Designing a minibinder against a Streptomyces dehydratase

The target is a putative pterin-4-alpha-carbinolamine dehydratase from Streptomyces.

Target sequence: MPSEPLSQKEIEDRLRELPGWAFEDDHLVRTYRLATHRAASALVSHIAVVQDELNHHSDLTLGYDTVRLSVNSHDAGGLVTEKDFDLAERVESLVPAHGAS

Starting binder sequence: MTTIRFEGYDPARYQRVLRELAAEMGAELTIEDGVATVRSGDRALALEFVGPPDDDEAFIDVFVSAMFNRADPATRDRARAVLRAAAAR

Predicted structure:
């Protein structure tokens, strides 16, 4: 069954525990800064693998020394669901190994 | 399906590299509105490029991780070799 969309209040409440993440245009968004382009590309590679493990995918942007994620749930009408927060939390758990800020 | 936007990567160069990969590995490539979508079996990856100055090895590492992370090592190595050869031309 598709996940149910979260209300704006629920999203705001959950975002309090994810500093640096924001809610924009029906997406959860985050931009990480890395020391080098190679570090940024390695982080993108790792996130892509994690998205496959969770079977939940986001839009990724590889900048010179940045990585941006933008995610919502296509199967919930393009709205934010619990699965989007699962992805955000998993990404937060892996980024310290990459030196991201 | 994951979409990866590569900033600092020339569209003409990497779309050509992807065409060579698709031909060599039997994947499908479509390009619509500047977005290249590569499909192989039940895997799909959408890519956008805004270039230059390019970084072939970073592109190859990200692409192989995103597209072939579940493939056996021989397939991943072949994909890297094809992408490197295409980028060198």
């Amino acid at each position: 069954m598709p996940s149910e969309p979260l209300s704006q209040k629920e999203i705001e409440d959950r975002l309090r525990e994810l500093p640096g993440w924001a809610f924009e245009d029906d997406h959860l968004v985050r931009t990480y800064r890395l020391a080098t382009h190679r570090a940024a590309s390695a982080l993108v590679s790792h996130i892509a693998v994690v998205q496959d493990e969770l079977n939940h995918h986001s839009d990724l942007t590889l900048g010179y020394d940045t990585v941006r994620l933008s995610v919502n749930s296509h199967d919930a009408g393009g709205l934010v669901t619990e699965k989007d927060f699962d992805l955000a939390e998993r990404v937060e758990s892996l980024v310290p190994a990459h030196g991201a800020s | 399906m994951t979409t990866i936007r590569f900033e600092g990567y020339d569209p003409a160069r990497y779309q050509r590299v992807l065409r060579e990969l698709a031909a060599e590995m039997g994947a499908e490539l479509t390009i619509e509105d500047g977005v290249a979508t590569v499909r192989s079996g039940d895997r799909a990856l959408a890519l956008e490029f805004v270039g230059p100055p390019d970084d072939d090895e970073a592109f190859i590492d990200v692409f192989v991780s995103a597209m072939f992370n579940r493939a056996d090592p021989a397939t991943r190595d072949r994909a890297r070799a094809v992408l490197r050869a295409a980028a060198a031309r």

All structures and binding outcomes here are computer predictions, based on how a model rates the interface, and none is measured.

1. What happens when binder Ala27, a loop residue with no lasting hold on the target, is swapped to Leu? The change is predicted to be neutral, so the starting design remains the parent, the design each new variant is built on and compared with. Leu27 does not engage the target either, and its larger hydrophobic side chain presumably has nothing there to bury.

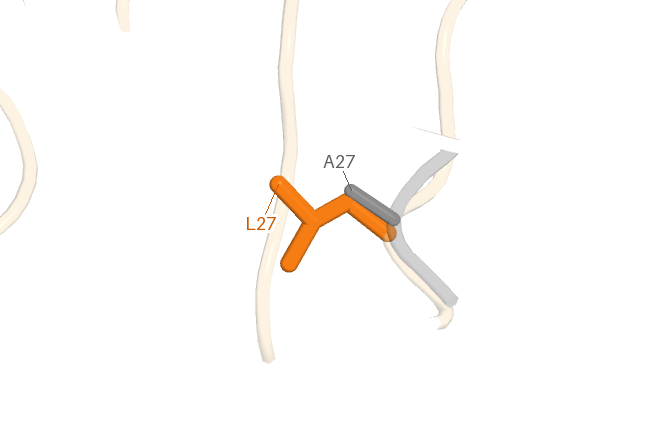
Ala27 to Leu, with no target residue near enough to draw; close-ups show the old side chain in gray, the new one in orange and target residues in blue. Each close-up shows one of several predicted models, with close polar atoms joined by dashes; a bond that most other predictions lack is treated as absent in the text.

2. How does the binder respond to Phe6 to Ile together with Asp55 to Ser? Phe6, in its first strand, lies against target Leu62, while Asp55, in a loop, rests on target His37. Predicted affinity decreases sharply, and the variant is dropped. The model cannot place this binder reliably, so there are no new contacts to read. Ile may cover Leu62 less well than a broad aromatic ring, but this pair alone cannot show which swap is responsible.

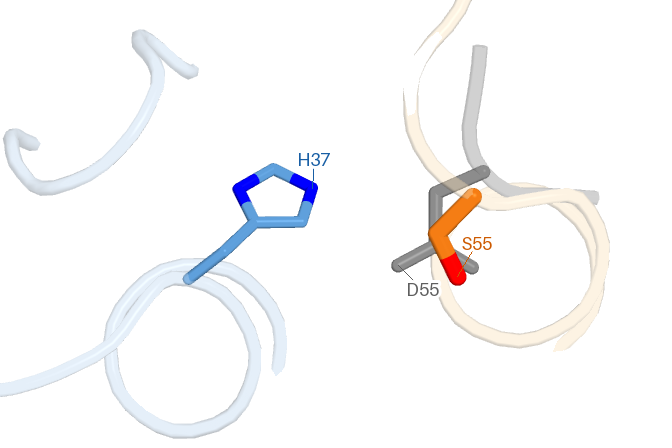
Asp55 to Ser, shown with target His37.

3. What does shortening binder Ile4 to Val do, given that this first-strand residue touches target Val44 and Leu60? The calculation finds little difference, and the parent stays. Val4 keeps Leu60 but no longer reaches Val44, while binder Tyr9 picks up target Leu62. A smaller branched hydrophobic residue seems sufficient here.

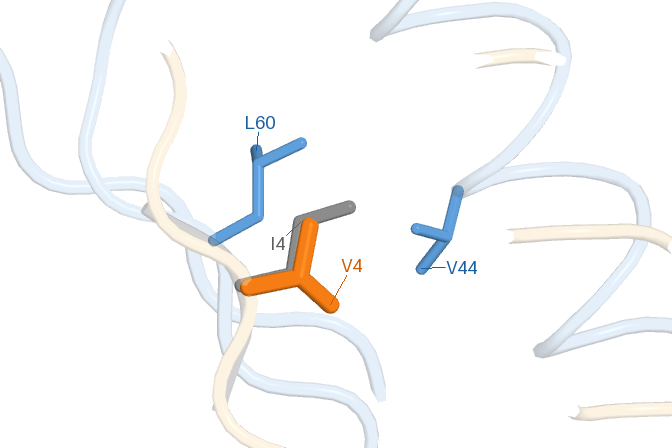
Ile4 to Val, shown with target Val44 and Leu60.

4. What about Ala23 to Glu in the binder's first helix, combined with Thr37 to Ile in its third strand, where neither residue maintains contact with the target? Predicted affinity is essentially unchanged, and neither swap is kept. Both new side chains also stay clear of the target, which probably explains why the added charge and hydrophobic surface count for so little.

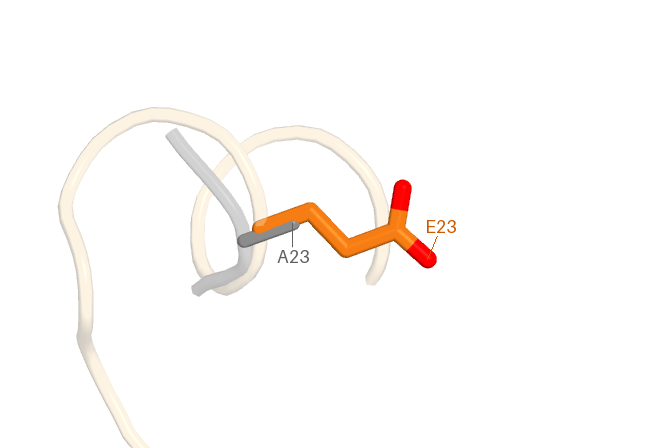
Ala23 to Glu, with no target residue within drawing range.

5. How does Asp54 to Gly fare alongside Ser65 to Ala? Binder Asp54 sits in a loop off the interface, and Ser65, in the second helix, leans on target Ser45. This variant is strongly favored by the calculation and becomes the parent. Ala65 still meets Ser45 and Gly54 stays off the target, while binder Thr2 and Glu7 lose touch with target His57 and Gly63, respectively. The contacts therefore do not explain the gain. Ala suits a helix and has no hydroxyl to bury, and Gly may let the loop bend more easily, but neither can be credited separately.

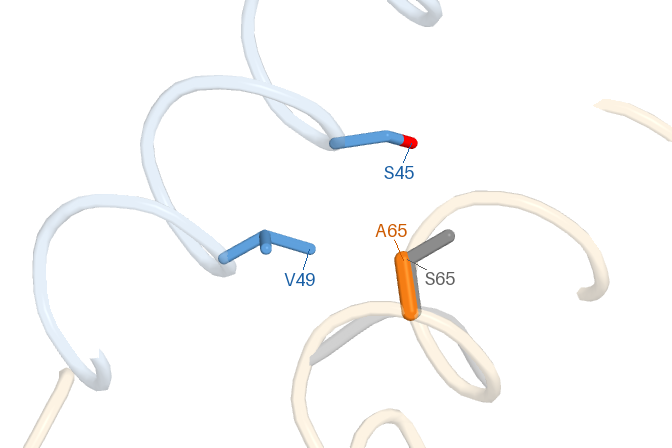
Ser65 to Ala, shown with target Ser45 and Val49.

6. Does it matter if binder Pro53, a loop residue that makes no regular contact with the target, becomes Lys? Predicted affinity increases, and Lys53 joins Gly54 and Ala65 in the new parent. The Lys does not itself engage the target, and the only added contact is distant, with binder Thr2 returning to target His57. The effect is probably indirect: removing the rigid Pro ring may help the loop position its neighbor Asp55, which in this parent forms a salt bridge with target Arg38.

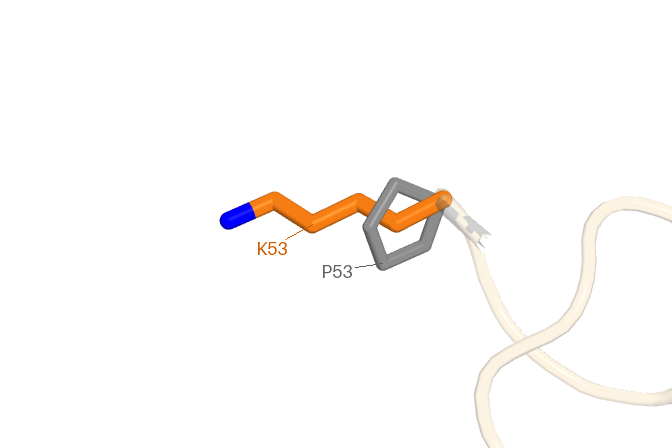
Pro53 to Lys, with no target residue close enough to appear.

7. What follows from pairing Ala65 to Leu with Asn69 to Ala? Binder Ala65 touches target Ser45, and Asn69, in the loop after the second helix, lies on target Val49 and hydrogen bonds to Asp52. The pair is computed to be neutral and is not carried forward. Leu65 still meets Ser45, and Ala69 keeps Val49 but cannot make the hydrogen bond. Binder Thr2, Ile4 and Arg70 each lose a contact too. Position 65 appears to have room for a larger side chain, though a gain from one swap could be masking a loss from the other.

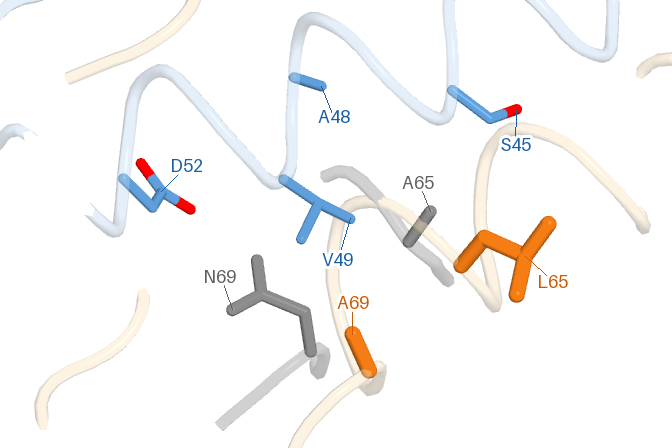
Asn69 to Ala and Ala65 to Leu, shown with target Ser45, Ala48, Val49 and Asp52.

8. Binder Asp61, in the second helix, forms a salt bridge with target Arg38, so what comes of lengthening it to Glu? The variant is level with the parent by the score, and Asp61 stays. Glu61 gives up the salt bridge and only grazes target Ser45. That ion pair may be worth little, perhaps because binder Asp55 offers Arg38 another acidic partner.

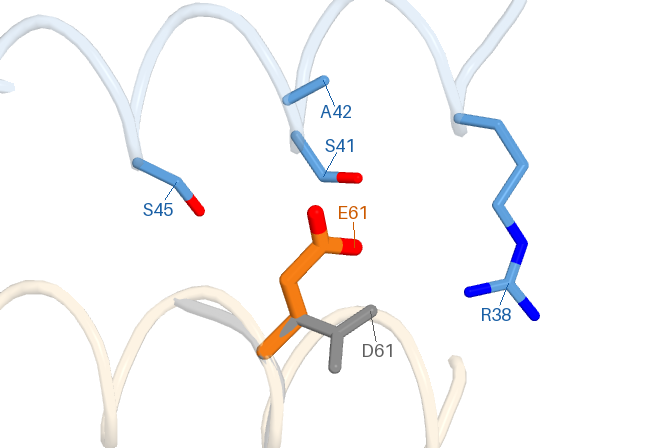
Asp61 to Glu, shown with target Arg38, Ser41, Ala42 and Ser45.

9. What is the effect of Glu57 to Tyr, at a position in the binder's second helix that just brushes target Arg38? It is predicted to be neutral, leaving the parent in place. Tyr57 finds no lasting partner on the target, and binder Thr2 slips off target His57. The original contact was so light that there was probably little to lose.

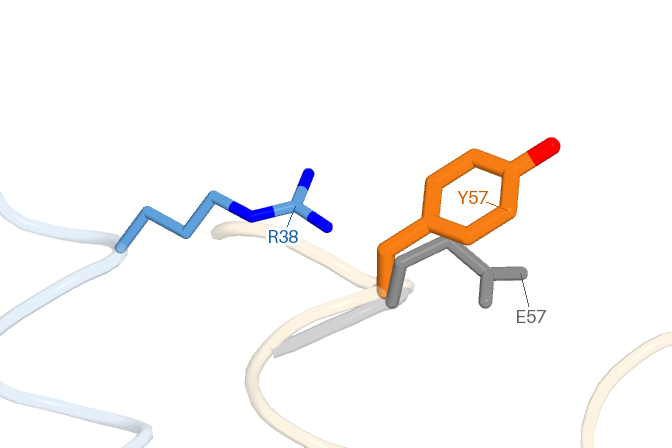
Glu57 to Tyr, shown with target Arg38.

10. Where does Phe6 to His, made with Ala66 to Lys, take the design? Binder Phe6 lies against target Leu62, and Ala66, in the second helix, skims target Ala48 and Asp52. The variant is far inferior by the score and is discarded, with no trustworthy bound arrangement to inspect. His is smaller and more polar than Phe, so it may be a poor partner for Leu, while a long Lys may crowd the target helix. Both variants that replace Phe6 have lost a reliable fit, which casts suspicion on that position, although each carries a second swap.

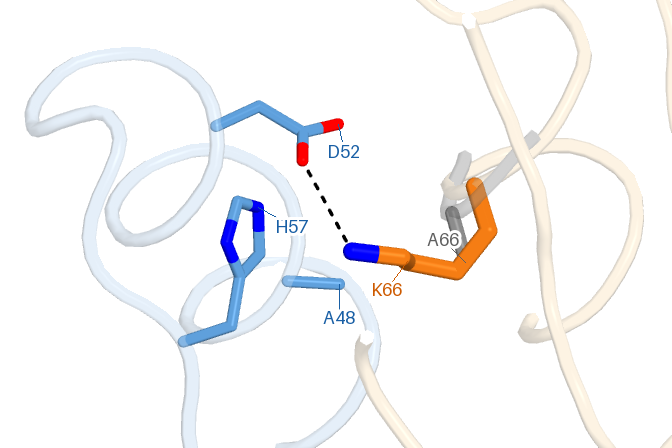
Ala66 to Lys, shown with target Ala48, Asp52 and His57.

11. Binder Tyr9, in the loop after the first strand, both rests against target His37 and hydrogen bonds to it. How does Gln compare? This single swap is computed to be highly unfavorable, so Tyr9 is retained. Gln9 makes no persistent contact with the target. Although Gln can form hydrogen bonds, it likely lacks the reach and the flat, rigid surface that let Tyr hold a His ring in two ways at once.

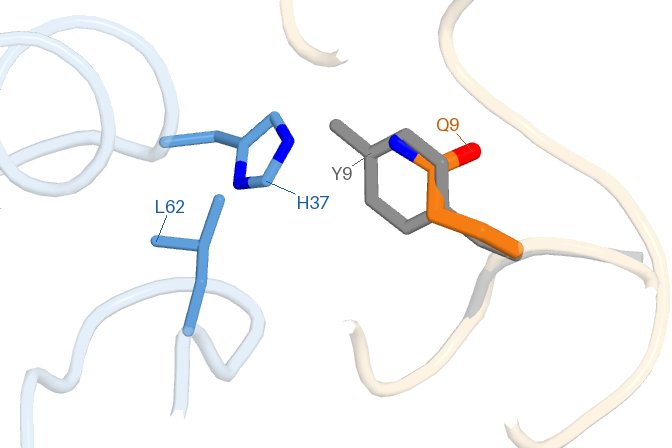
Tyr9 to Gln, shown with target His37 and Leu62.

12. What results from Glu7 to Gln plus Ala66 to Glu? Binder Glu7, in the first strand, touches target Thr61 and shares a backbone hydrogen bond with Leu62, while Ala66 lies at the fringe of target Ala48 and Asp52. The calculation disfavors the pair, and the parent stands. Gln7 keeps the old contacts and adds target Gly63, and Glu66 settles against Ala48. Elsewhere, binder Thr3 gains a backbone bond to target Ser58 and Arg70 a salt bridge to target Asp52, while binder Ile4 and Asn69 leave target Val44 and Val49. Trading hydrophobic contacts for polar ones may be costly, as may placing an acid near Asp52, but the two swaps cannot be disentangled.

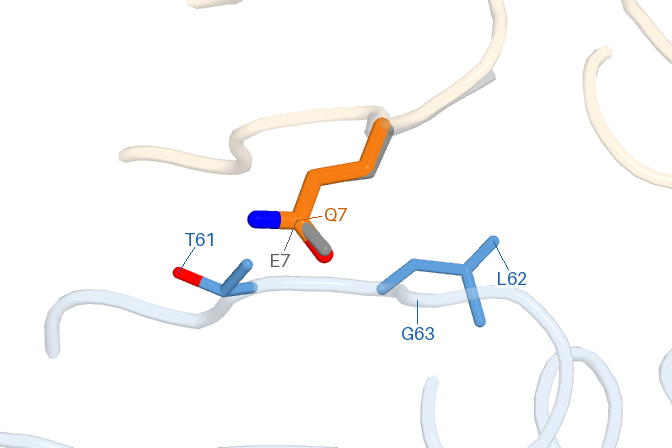
Glu7 to Gln, shown with target Thr61, Leu62 and Gly63.

13. How do Thr3 to Arg and Asp55 to Phe work out together? Binder Thr3 pairs its backbone with target Leu60, and Asp55 touches target His37 while forming a salt bridge with Arg38. Predicted affinity decreases greatly, and both swaps are abandoned. Arg3 preserves the backbone bond and reaches target Asp59, but Phe55 holds neither former partner, and binder Thr2 leaves target His57. A bulky hydrophobic ring may be ill suited to this polar patch, though Arg3 could also contribute.

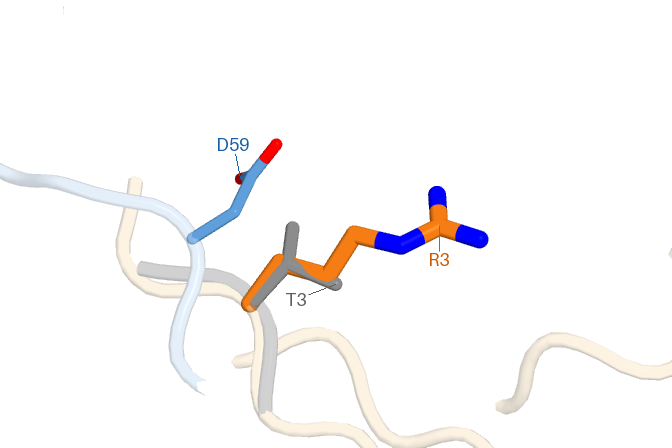
Thr3 to Arg, shown with target Asp59.

14. What if Glu7 goes to Lys and Val62 to Pro? Binder Glu7 contacts target Thr61 and the backbone of Leu62, and binder Val62, in the second helix, sits against target Ser41 and Val44. The combination is predicted to be strongly deleterious and is set aside. Both new residues keep those contacts, so the explanation is not obvious. Binder Ala58 moves onto target His37 and bonds to Ser41 through its backbone, while binder Ile4 loses target Val44. Pro lacks the amide hydrogen a helix relies on and may distort this one, but the charge reversal at position 7 cannot be excluded.

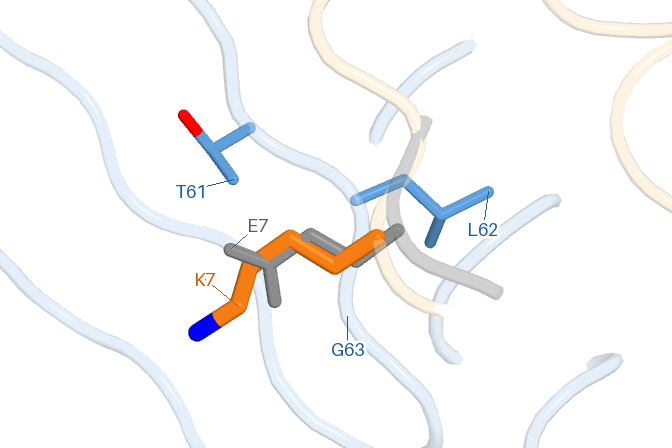
Glu7 to Lys, shown with target Thr61, Leu62 and Gly63.

15. What does Asp55 to Ser do on its own, now that this binder residue engages both His37 and Arg38 of the target? Predicted affinity holds steady, and the parent keeps Asp55. Ser55 has only a glancing contact with His37 and no salt bridge, and binder Thr2 drifts from target His57. The charge thus seems dispensable, perhaps because binder Asp61 can still pair with Arg38. This points to Phe6 to Ile as the likely culprit in variant 2, although the parent differed then. It also suggests that variant 13 suffered from more than the loss of Asp.

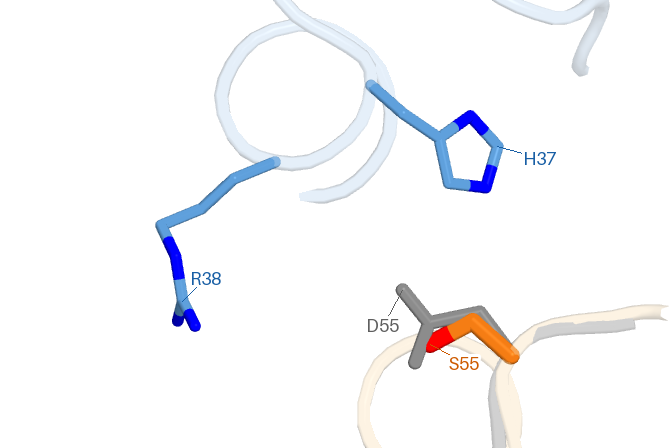
Asp55 to Ser, shown with target His37 and Arg38.

16. Binder Ala58, in the second helix, comes just within reach of target His37, Arg38 and Ser41. What does a swap to Tyr bring? The calculation neither favors nor disfavors it, so it is not adopted. Tyr58 makes fuller contact with all three, and binder Thr3 gains a backbone bond to target Ser58 and a contact with Asp59. However, binder Asp55 comes away from His37, so the ring may partly be replacing an existing interaction.

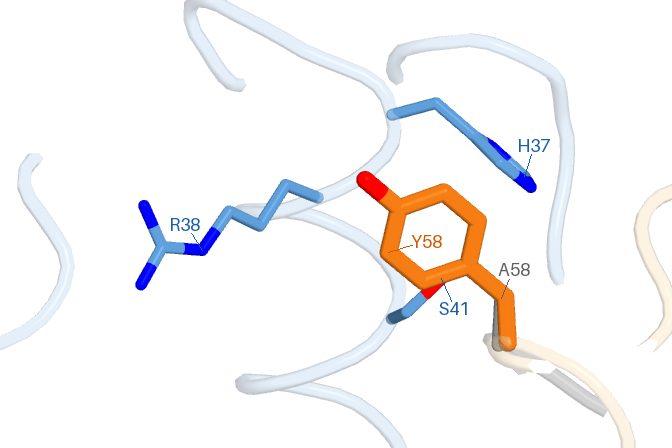
Ala58 to Tyr, shown with target His37, Arg38 and Ser41.

17. How does the binder's second helix take Asp61 to Leu with Val62 to Thr, where Asp61 pairs with target Arg38 and Val62 lies against target Ser41 and Val44? The variant is inferior by the score, and the parent is kept. Leu61 stays off the target, and Thr62 hydrogen bonds to Ser41 but loses Val44. Binder Ala58 gains a backbone bond to target Ser41, binder Thr2 shifts from target His57 to Leu60, and binder Ile4 and Ala65 lose their holds on the target helix. Since variant 8 gave up the same salt bridge at no clear cost, a polar Thr facing Val44 is the likelier cause, though Leu61 is not tested alone.

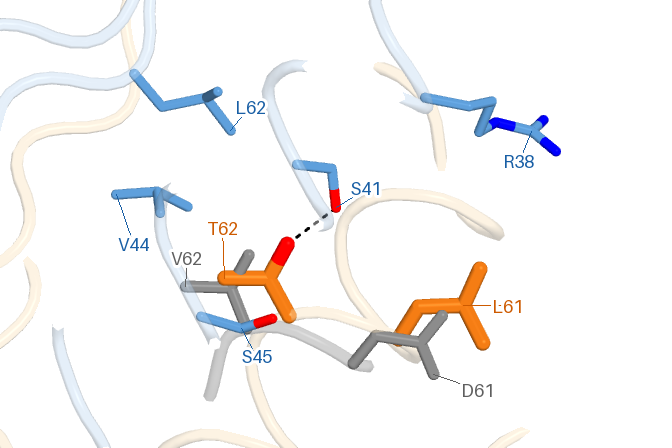
Val62 to Thr and Asp61 to Leu, shown with target Arg38, Ser41, Val44, Ser45 and Leu62.

The best design overall is variant 6, which carries Pro53 to Lys, Asp54 to Gly and Ser65 to Ala. Its predicted affinity is far higher than that of the starting design, and its interface is modelled with confidence.

Final binder sequence: MTTIRFEGYDPARYQRVLRELAAEMGAELTIEDGVATVRSGDRALALEFVGPKGDDEAFIDVFVAAMFNRADPATRDRARAVLRAAAAR

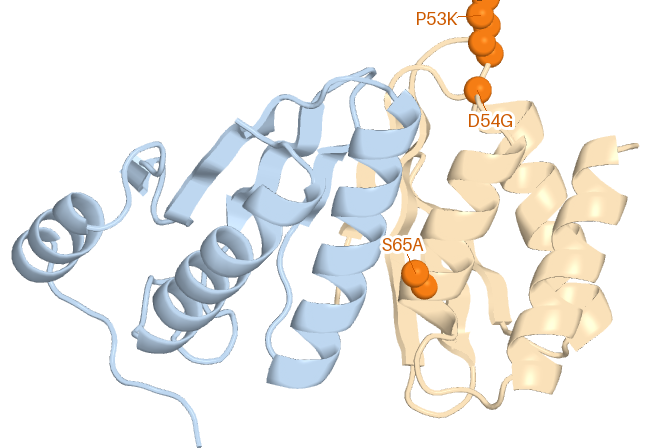
The whole final complex, with the target in pale blue, the binder in pale orange and the side chains that differ from the start as orange spheres.

For this target, the predictions favor a binder that pairs a strand with one target strand and lays a helix against the neighboring target helix. Binder residues 3, 5 and 7 supply backbone hydrogen bonds to target Leu60 and Leu62. Around them, the calculations support Ile or Val at binder position 4, probably Phe at 6, and, most clearly, Tyr at 9 against target His37.

In the binder's second helix, they lean toward hydrophobic Val at 62, nonpolar Ala at 65 and a small residue at 66, although all of this evidence comes from paired swaps. In the preceding loop they prefer Lys to Pro at 53, and Gly at 54 in company with Ala65. Binder Asp55 and Asp61 pair with target Arg38, but either bridge can be lost alone at little predicted cost. Binder Arg43, Asn69 and Arg70 surround target Asp52, and the two arginines remain untested.

The predictions argue against replacing Tyr9 with Gln and, less directly, against Ile or His at 6, Pro or Thr at 62, a charged residue at 66, and Arg at 3 combined with Phe at 55. Added bulk at the rim or on residues away from the target brings no computed gain, even where it creates new contacts.